# Editing a nanobody against a DUF1428 domain-containing protein

Target, a DUF1428 domain-containing protein: MAAYIDGFVIAVPKKNVETYRKIAKVASKVWMDAGALQYIEAVGDDLATNHGTPFTKLARTKPTETVVFSYVVYKSRAHRDRVNAKVMKDKRMLKLMEAPMPFDGKRMSMGGFKIIVKA

Starting nanobody, numbered sequentially: QVQLVESGGGMVQPGGSLRLSCAASGFTSSDDYDSWVRRAPGKGPEWVSTISGRTGDISYADSVKGRFTISRDNAKNTLYLQMNSLKPEDTALYYCARFPPYFLFGAFAHWGQGTQVTVSS

A model of the two together, with the target as the first chain:
Amino acid sequence: MAAYIDGFVIAVPKKNVETYRKIAKVASKVWMDAGALQYIEAVGDDLATNHGTPFTKLARTKPTETVVFSYVVYKSRAHRDRVNAKVMKDKRMLKLMEAPMPFDGKRMSMGGFKIIVKA
Amino acid sequence: QVQLVESGGGMVQPGGSLRLSCAASGFTSSDDYDSWVRRAPGKGPEWVSTISGRTGDISYADSVKGRFTISRDNAKNTLYLQMNSLKPEDTALYYCARFPPYFLFGAFAHWGQGTQVTVSS
Repeated sequence: MAAYIDGFVIAVPKKNVETYRKIAKVASKVWMDAGALQYIEAVGDDLATNHGTPFTKLARTKPTETVVFSYVVYKSRAHRDRVNAKVMKDKRMLKLMEAPMPFDGKRMSMGGFKIIVKA
Repeated sequence: QVQLVESGGGMVQPGGSLRLSCAASGFTSSDDYDSWVRRAPGKGPEWVSTISGRTGDISYADSVKGRFTISRDNAKNTLYLQMNSLKPEDTALYYCARFPPYFLFGAFAHWGQGTQVTVSS
């Protein structure tokens, strides 16, 4: 039963979105093979708002950037730790990590969340 | 600025021993995962061993279990790999790598330049 999510908010240069998608496709298979329950990568579409803080402000995007919203679902925090340990050993991930990331990692927000409502 | 520098590689006969070091600078997080990864001639990267900063848990690839020992000296910010009973198939460029506890792809993964280990008669 799913109870835990790692979440990410990422400023990605618009010109790099296709490169990001290709990398994410490989990574999704690695996470799912390692036992993640769900893996989602979503690119911003309708992010302008006057009601609260926009994702573009939260992510500190430059005009040439968009927001990617990503999450990975696990059974528990302990399950997340076991999955991530497998992922960091995976040859496909080690190969991906040899290349520079198509975004500025220093502006990436990330963290773990307990699921409190699921429908 | 985080930098990782490997040392301790060299040429050794089968059955010999080497101790690799990975000195980190600019590092401020004790929760990261530290790994040794190797790349043999003409091959892709192969995971060797990991120590978790969060839990202290240690794991090894089956090919090195019982022969290699990973350790970390937090005071010196240095990762070690003691390699005993070396075999020709252990010949590779050895890298240290550091990952955050929550990661996506290689964000904040840091790599050294590598140190060469050559095992031959």

All structures and outcomes here are computed predictions, and real binding may differ.

## Mutant 1

Problem: The binder gets lysine in place of Tyr33, alanine in place of Arg54 and valine in place of Phe99. Both original rings touch target Met88, Phe99 also reaches target Met97, and Arg54 lies near target Arg77. Are these edits expected to enhance or reduce affinity?

Solution: They are expected to reduce it. Valine loses target Met97, which may outweigh relief from the arginines' repulsion, though no edit is isolated.

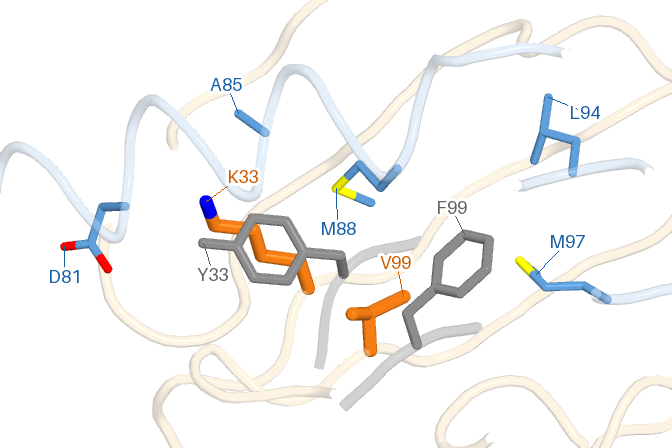
Lysine in place of Tyr33 and valine in place of Phe99 near target Met88 and Met97, with old side chains gray, new ones orange and target residues blue. Each close-up shows one of several predicted models, with close polar atoms joined by dashes; some don't hold up in repeat predictions, and the text doesn't count them.

## Mutant 2

Problem: Binder Tyr102, in CDR3, rests against target Arg80, Met110 and Gly111. What does leucine in its place do to predicted affinity?

Solution: It raises it, and this mutant becomes the working design. Leucine trades target Arg80 for Asp6 and Phe8, suggesting that a compact, branched side chain fits these strands better.

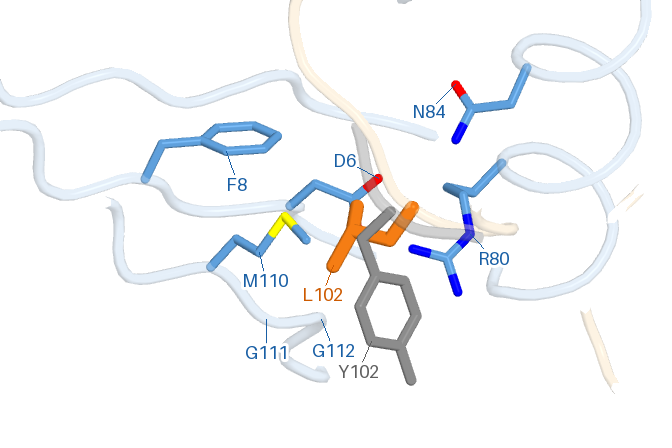
Leucine in place of Tyr102, near target Asp6, Phe8 and Met110.

## Mutant 3

Problem: Binder Phe103 touches target Trp31, Asn84, Val87 and Met88; binder Phe105 touches target Tyr20, Ile23, Ala24, Ala27, Met101 and Phe103. Say whether tryptophan in place of binder Phe103, with leucine in place of Phe105, raises modelled binding.

Solution: It doesn't; modelled binding is about flat, and neither edit is kept. Tryptophan adds target Met93 and Met97, while leucine retains only target Tyr20 and Phe103. Gain and loss may cancel.

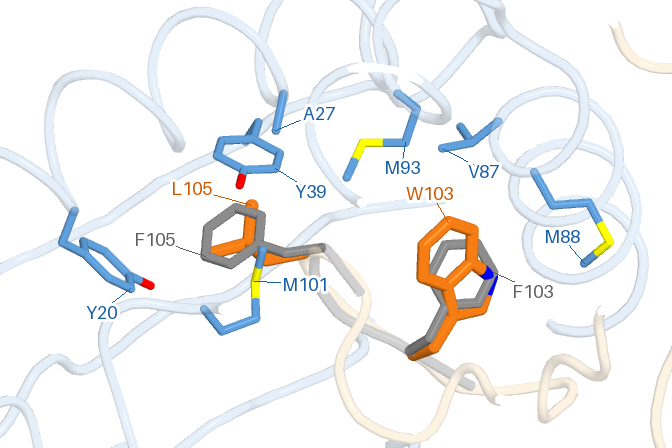
Tryptophan in place of binder Phe103 and leucine in place of Phe105, near target Tyr20 and Met93.

## Mutant 4

Problem: Binder Gly106 grazes target Met97 and Met101. With tyrosine in its place, is the mutant predicted to bind less well than the working design?

Solution: Yes, far less well. Tyrosine presses against both methionines, but binder Pro101 loses its backbone hydrogen bond to target Asn84. The loop may need glycine's smallness or flexibility.

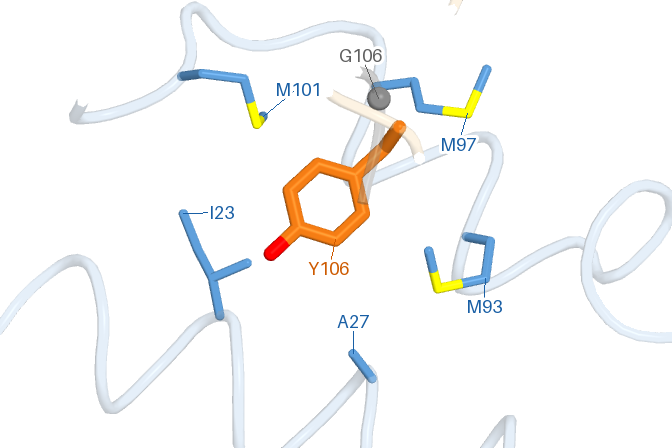
Tyrosine in place of Gly106, near target Met97 and Met101.

## Mutant 5

Problem: The binder gets glutamine in place of Ser59, tryptophan in place of Leu102 and threonine in place of Phe105. The originals respectively meet the target's Lys89, strands and Tyr20 patch. Should we expect enhanced or reduced affinity?

Solution: Expect a large reduction. Glutamine preserves a hydrogen bond to target Lys89, but tryptophan keeps only target Met110 and threonine makes no lasting contact. Binder Phe103 also leaves the target's Met88 helix. Lost hydrophobic packing is the likely cause.

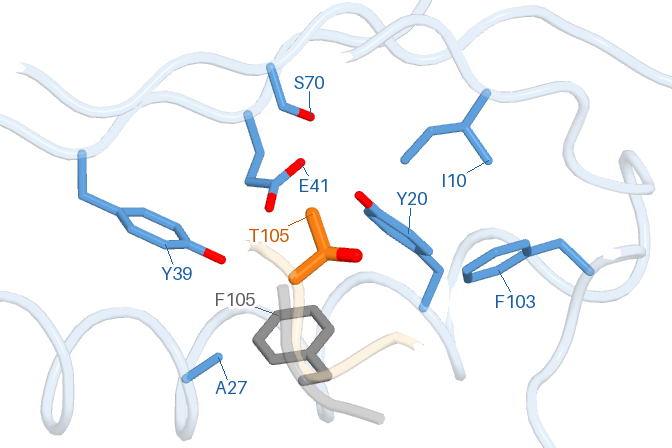
Threonine in place of Phe105 near target Tyr20 and Phe103, with the old binder overlaid on the new pose.

## Mutant 6

Problem: Binder Phe99 touches target Met88 and Met97, and binder Phe105 covers the target's Tyr20 patch. What do tyrosine in place of Phe99 and valine in place of Phe105 do to predicted affinity?

Solution: They lower it. Tyrosine keeps both methionines, whereas valine reaches only target Ile23. Valine is probably too short, although tyrosine's hydroxyl could also cost something.

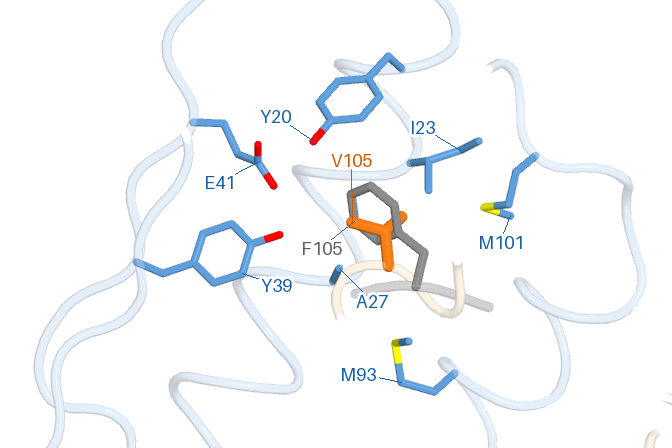
Valine in place of Phe105, near target Tyr20 and Ile23.

## Mutant 7

Problem: The binder gets arginine in place of Thr50, asparagine in place of Leu102 and alanine in place of Gly106. Threonine skims target Met88 and Lys89, leucine covers the strands, and glycine brushes target Met97 and Met101. Say whether this raises predicted binding.

Solution: It doesn't; it lowers it sharply. The binder cannot be placed reliably, so contacts cannot explain the drop.

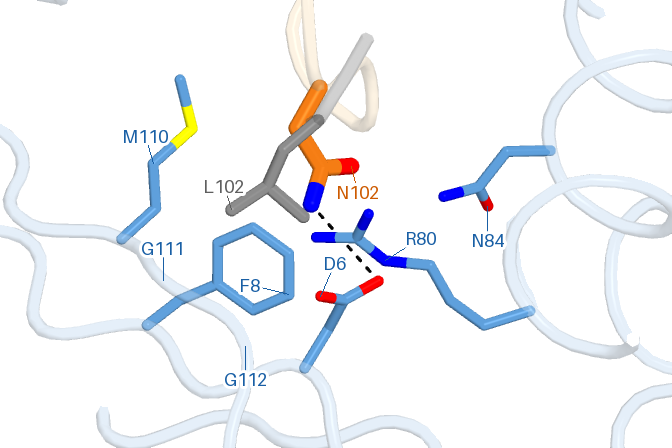
Asparagine in place of Leu102, near target Asp6, Phe8 and Met110.

## Mutant 8

Problem: Binder Phe99 meets target Met88 and Met97, and binder Pro101's backbone hydrogen-bonds to target Asn84. With leucine in place of Phe99 and valine in place of Pro101, is predicted binding weaker than the working design's?

Solution: Yes, much weaker. The hydrogen bond survives, but leucine misses target Met97, and binder Phe103 loses target Trp31, Asn84 and Val87. Either edit may unsettle CDR3.

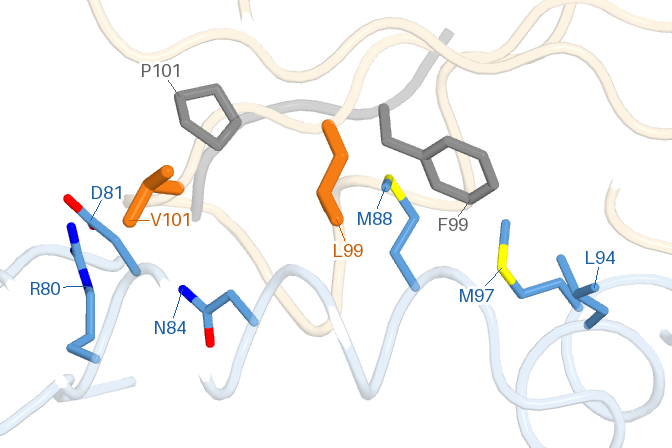
Leucine in place of Phe99 and valine in place of Pro101, near target Asn84 and Met88.

## Mutant 9

Problem: The binder gets isoleucine in place of Tyr33, glutamate in place of Leu102 and asparagine in place of Phe108. Tyrosine touches target Met88, leucine the strands, and phenylalanine target Gly105, Lys106, Met108 and Met110. Is this expected to enhance or reduce affinity?

Solution: It is expected to do neither, so the working design stays. Glutamate keeps only target Met110, and asparagine only target Met108 and Met110. New packing by binder Leu104 and Ala107 may compensate.

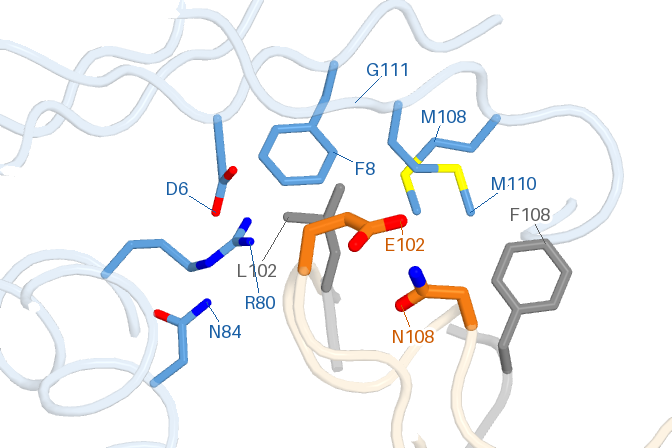
Glutamate in place of Leu102 and asparagine in place of Phe108, near target Met108 and Met110.

## Mutant 10

Problem: The binder gets tryptophan in place of Phe103, tyrosine in place of Leu104 and leucine in place of Phe105. The phenylalanines lie against the target's helices, and Leu104 touches target Phe8. What happens to predicted affinity?

Solution: It rises, and all three edits join the working design. Tyr104 contacts target Phe8, Ile10, Trp31, Tyr39 and Met108, and hydrogen-bonds to target Tyr39 and Glu41. The other two edits are neutral together in mutant 3, so tyrosine earns the credit in this setting. Its ring probably fills a hydrophobic pocket while its hydroxyl satisfies the polar groups there.

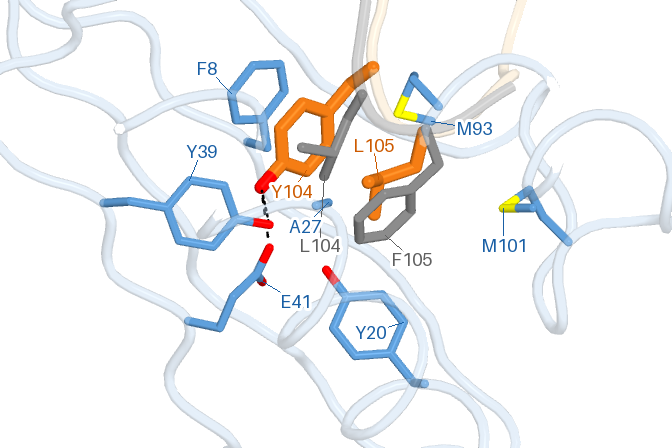
Tyrosine in place of Leu104 and leucine in place of Phe105, near target Tyr20, Tyr39 and Glu41.

## Mutant 11

Problem: Binder Tyr104 occupies that pocket, bonding to target Tyr39 and Glu41. Say whether methionine in its place raises computed binding.

Solution: It doesn't; computed binding falls steeply. Methionine touches only target Phe8 and makes neither hydrogen bond, suggesting that hydrophobicity alone cannot replace tyrosine.

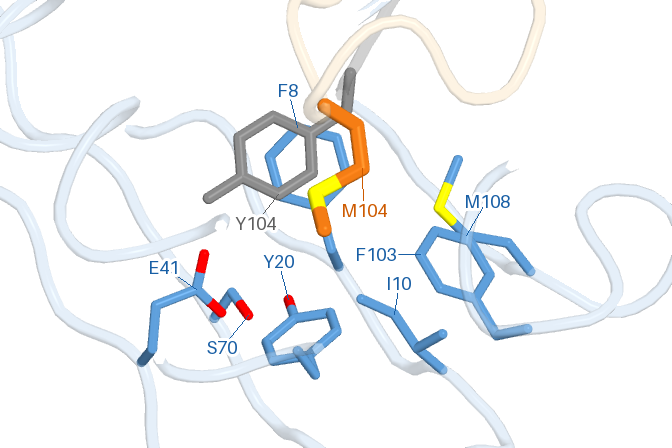
Methionine in place of Tyr104, near target Phe8 and Glu41.

## Mutant 12

Problem: Binder Asp34, in CDR1, has no consistent target partner. With leucine in its place, is the mutant predicted to bind less well than the working design?

Solution: No, about as well, and the edit is not kept. Leucine also stays clear of the target, which probably explains the indifference.

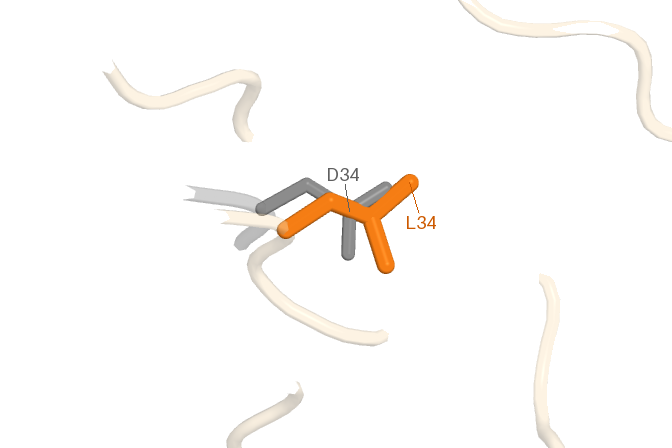
Leucine in place of Asp34, with no target residue near enough to draw.

## Mutant 13

Problem: The binder gets tryptophan in place of Thr50, phenylalanine in place of Tyr104 and arginine in place of Leu105. Threonine grazes target Met88 and Lys89, tyrosine fills the pocket, and leucine touches target Tyr20 and Phe103. Is the expected effect affinity-enhancing or affinity-reducing?

Solution: It is expected to be strongly reducing. Arginine takes over the pocket, forming a salt bridge with target Glu41, while phenylalanine shifts toward target Met88 and Met93. Tryptophan meets target Ala85 and Lys89. The rearrangement may cost more than these contacts repay.

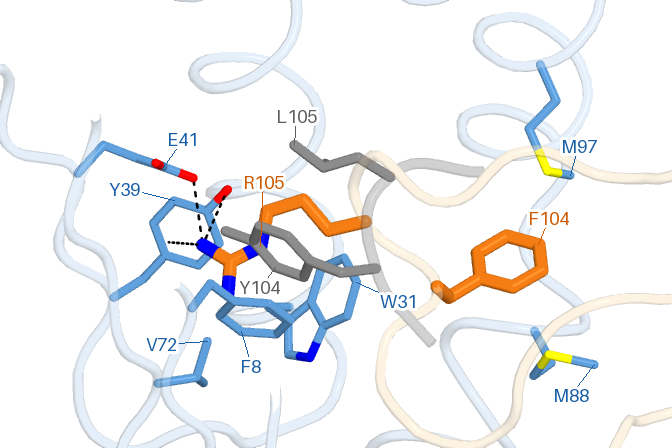
Phenylalanine in place of Tyr104 and arginine in place of Leu105, near target Trp31, Glu41 and Met88.

## Mutant 14

Problem: The binder gets aspartate in place of Ser35, serine in place of Pro101 and arginine in place of Tyr104. The first two originals lightly touch target Met88 and Asn84 respectively, and tyrosine holds the pocket. What does this do to modelled affinity?

Solution: It lowers it greatly, although arginine hydrogen-bonds to target Tyr39 and Ser70 and pairs with target Glu41. Burying a charge and losing target Ile10, Trp31 and Met108 may be costly; the other edits could contribute.

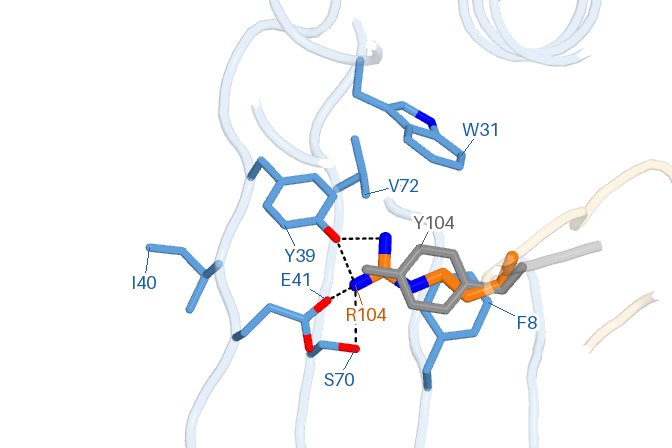
Arginine in place of Tyr104, near target Tyr39, Glu41 and Ser70.

## Mutant 15

Problem: Binder Asp57 has no regular target contact, while binder Phe108 touches target Gly105, Met108 and Met110. Say whether serine in place of Asp57, with glycine in place of Phe108, raises predicted binding.

Solution: It does, and both edits enter the working design. Neither new residue engages the target, but binder Thr50 gains target Lys89, binder Leu102 gains target Arg80, and binder Pro101 recovers its bond to target Asn84. Removing the ring may let CDR3 settle, though removing the charge could also matter.

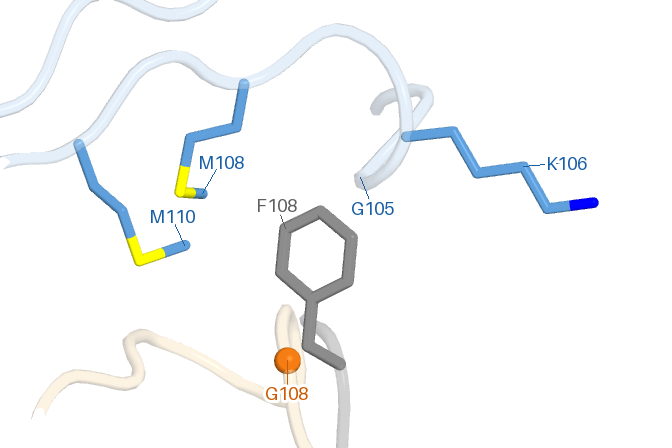
Glycine in place of Phe108, near target Gly105, Met108 and Met110.

## Mutant 16

Problem: Binder Tyr33 touches target Ala85 and Met88, and binder Leu105 touches target Tyr20 and Phe103. With arginine in place of Tyr33 and glutamate in place of Leu105, is the mutant predicted to bind less well than the working design?

Solution: Yes, far less well. No dependable bound arrangement emerges, so a mismatch between the new charges and hydrophobic surfaces is only a plausible guess.

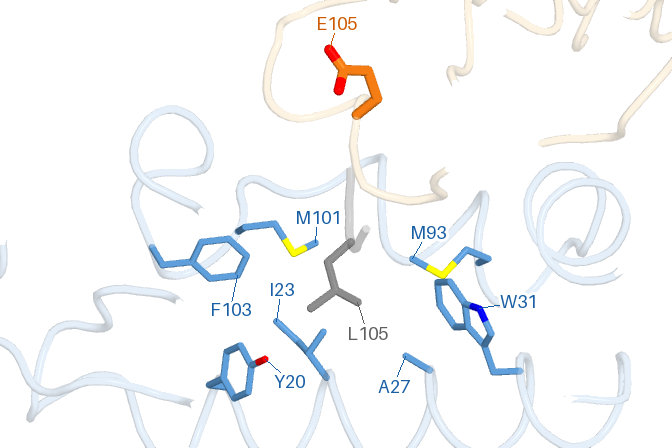
Glutamate in place of Leu105 near target Tyr20 and Phe103, with the mutant overlaid on the earlier pose.

## What the predictions favor

Mutant 15 is best overall, with predicted binding far better than the start's. It carries Ser57, Leu102, Trp103, Tyr104, Leu105 and Gly108.

Final sequence: QVQLVESGGGMVQPGGSLRLSCAASGFTSSDDYDSWVRRAPGKGPEWVSTISGRTGSISYADSVKGRFTISRDNAKNTLYLQMNSLKPEDTALYYCARFPPLWYLGAGAHWGQGTQVTVSS

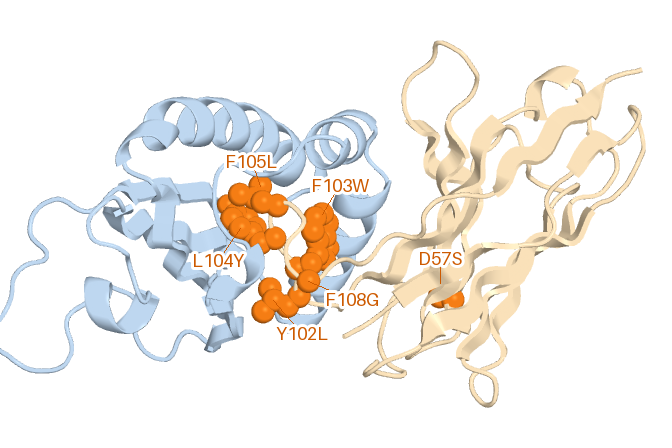
The final complex, with the target pale blue, the binder pale orange and changed side chains as orange spheres.

The predictions favor a largely hydrophobic CDR3. The clearest preference is binder Tyr104, whose ring sits among aromatic residues while its hydroxyl reaches target Tyr39 and Glu41. Around it, they favor binder Phe99 and an aromatic residue at 103 against the helical methionines, leucine at 102 on the strands, and leucine or phenylalanine at 105 beside target Tyr20. Binder position 108 needs no ring. The unedited framework adds packing against target Lys89 and Leu94 and a salt bridge to target Glu98.

In the binder, the predictions disfavor bulk at Gly106 and replacing Tyr104. From combined edits, and so less certainly, they also disfavor short or charged residues at 105, smaller residues at 99 and replacing Pro101.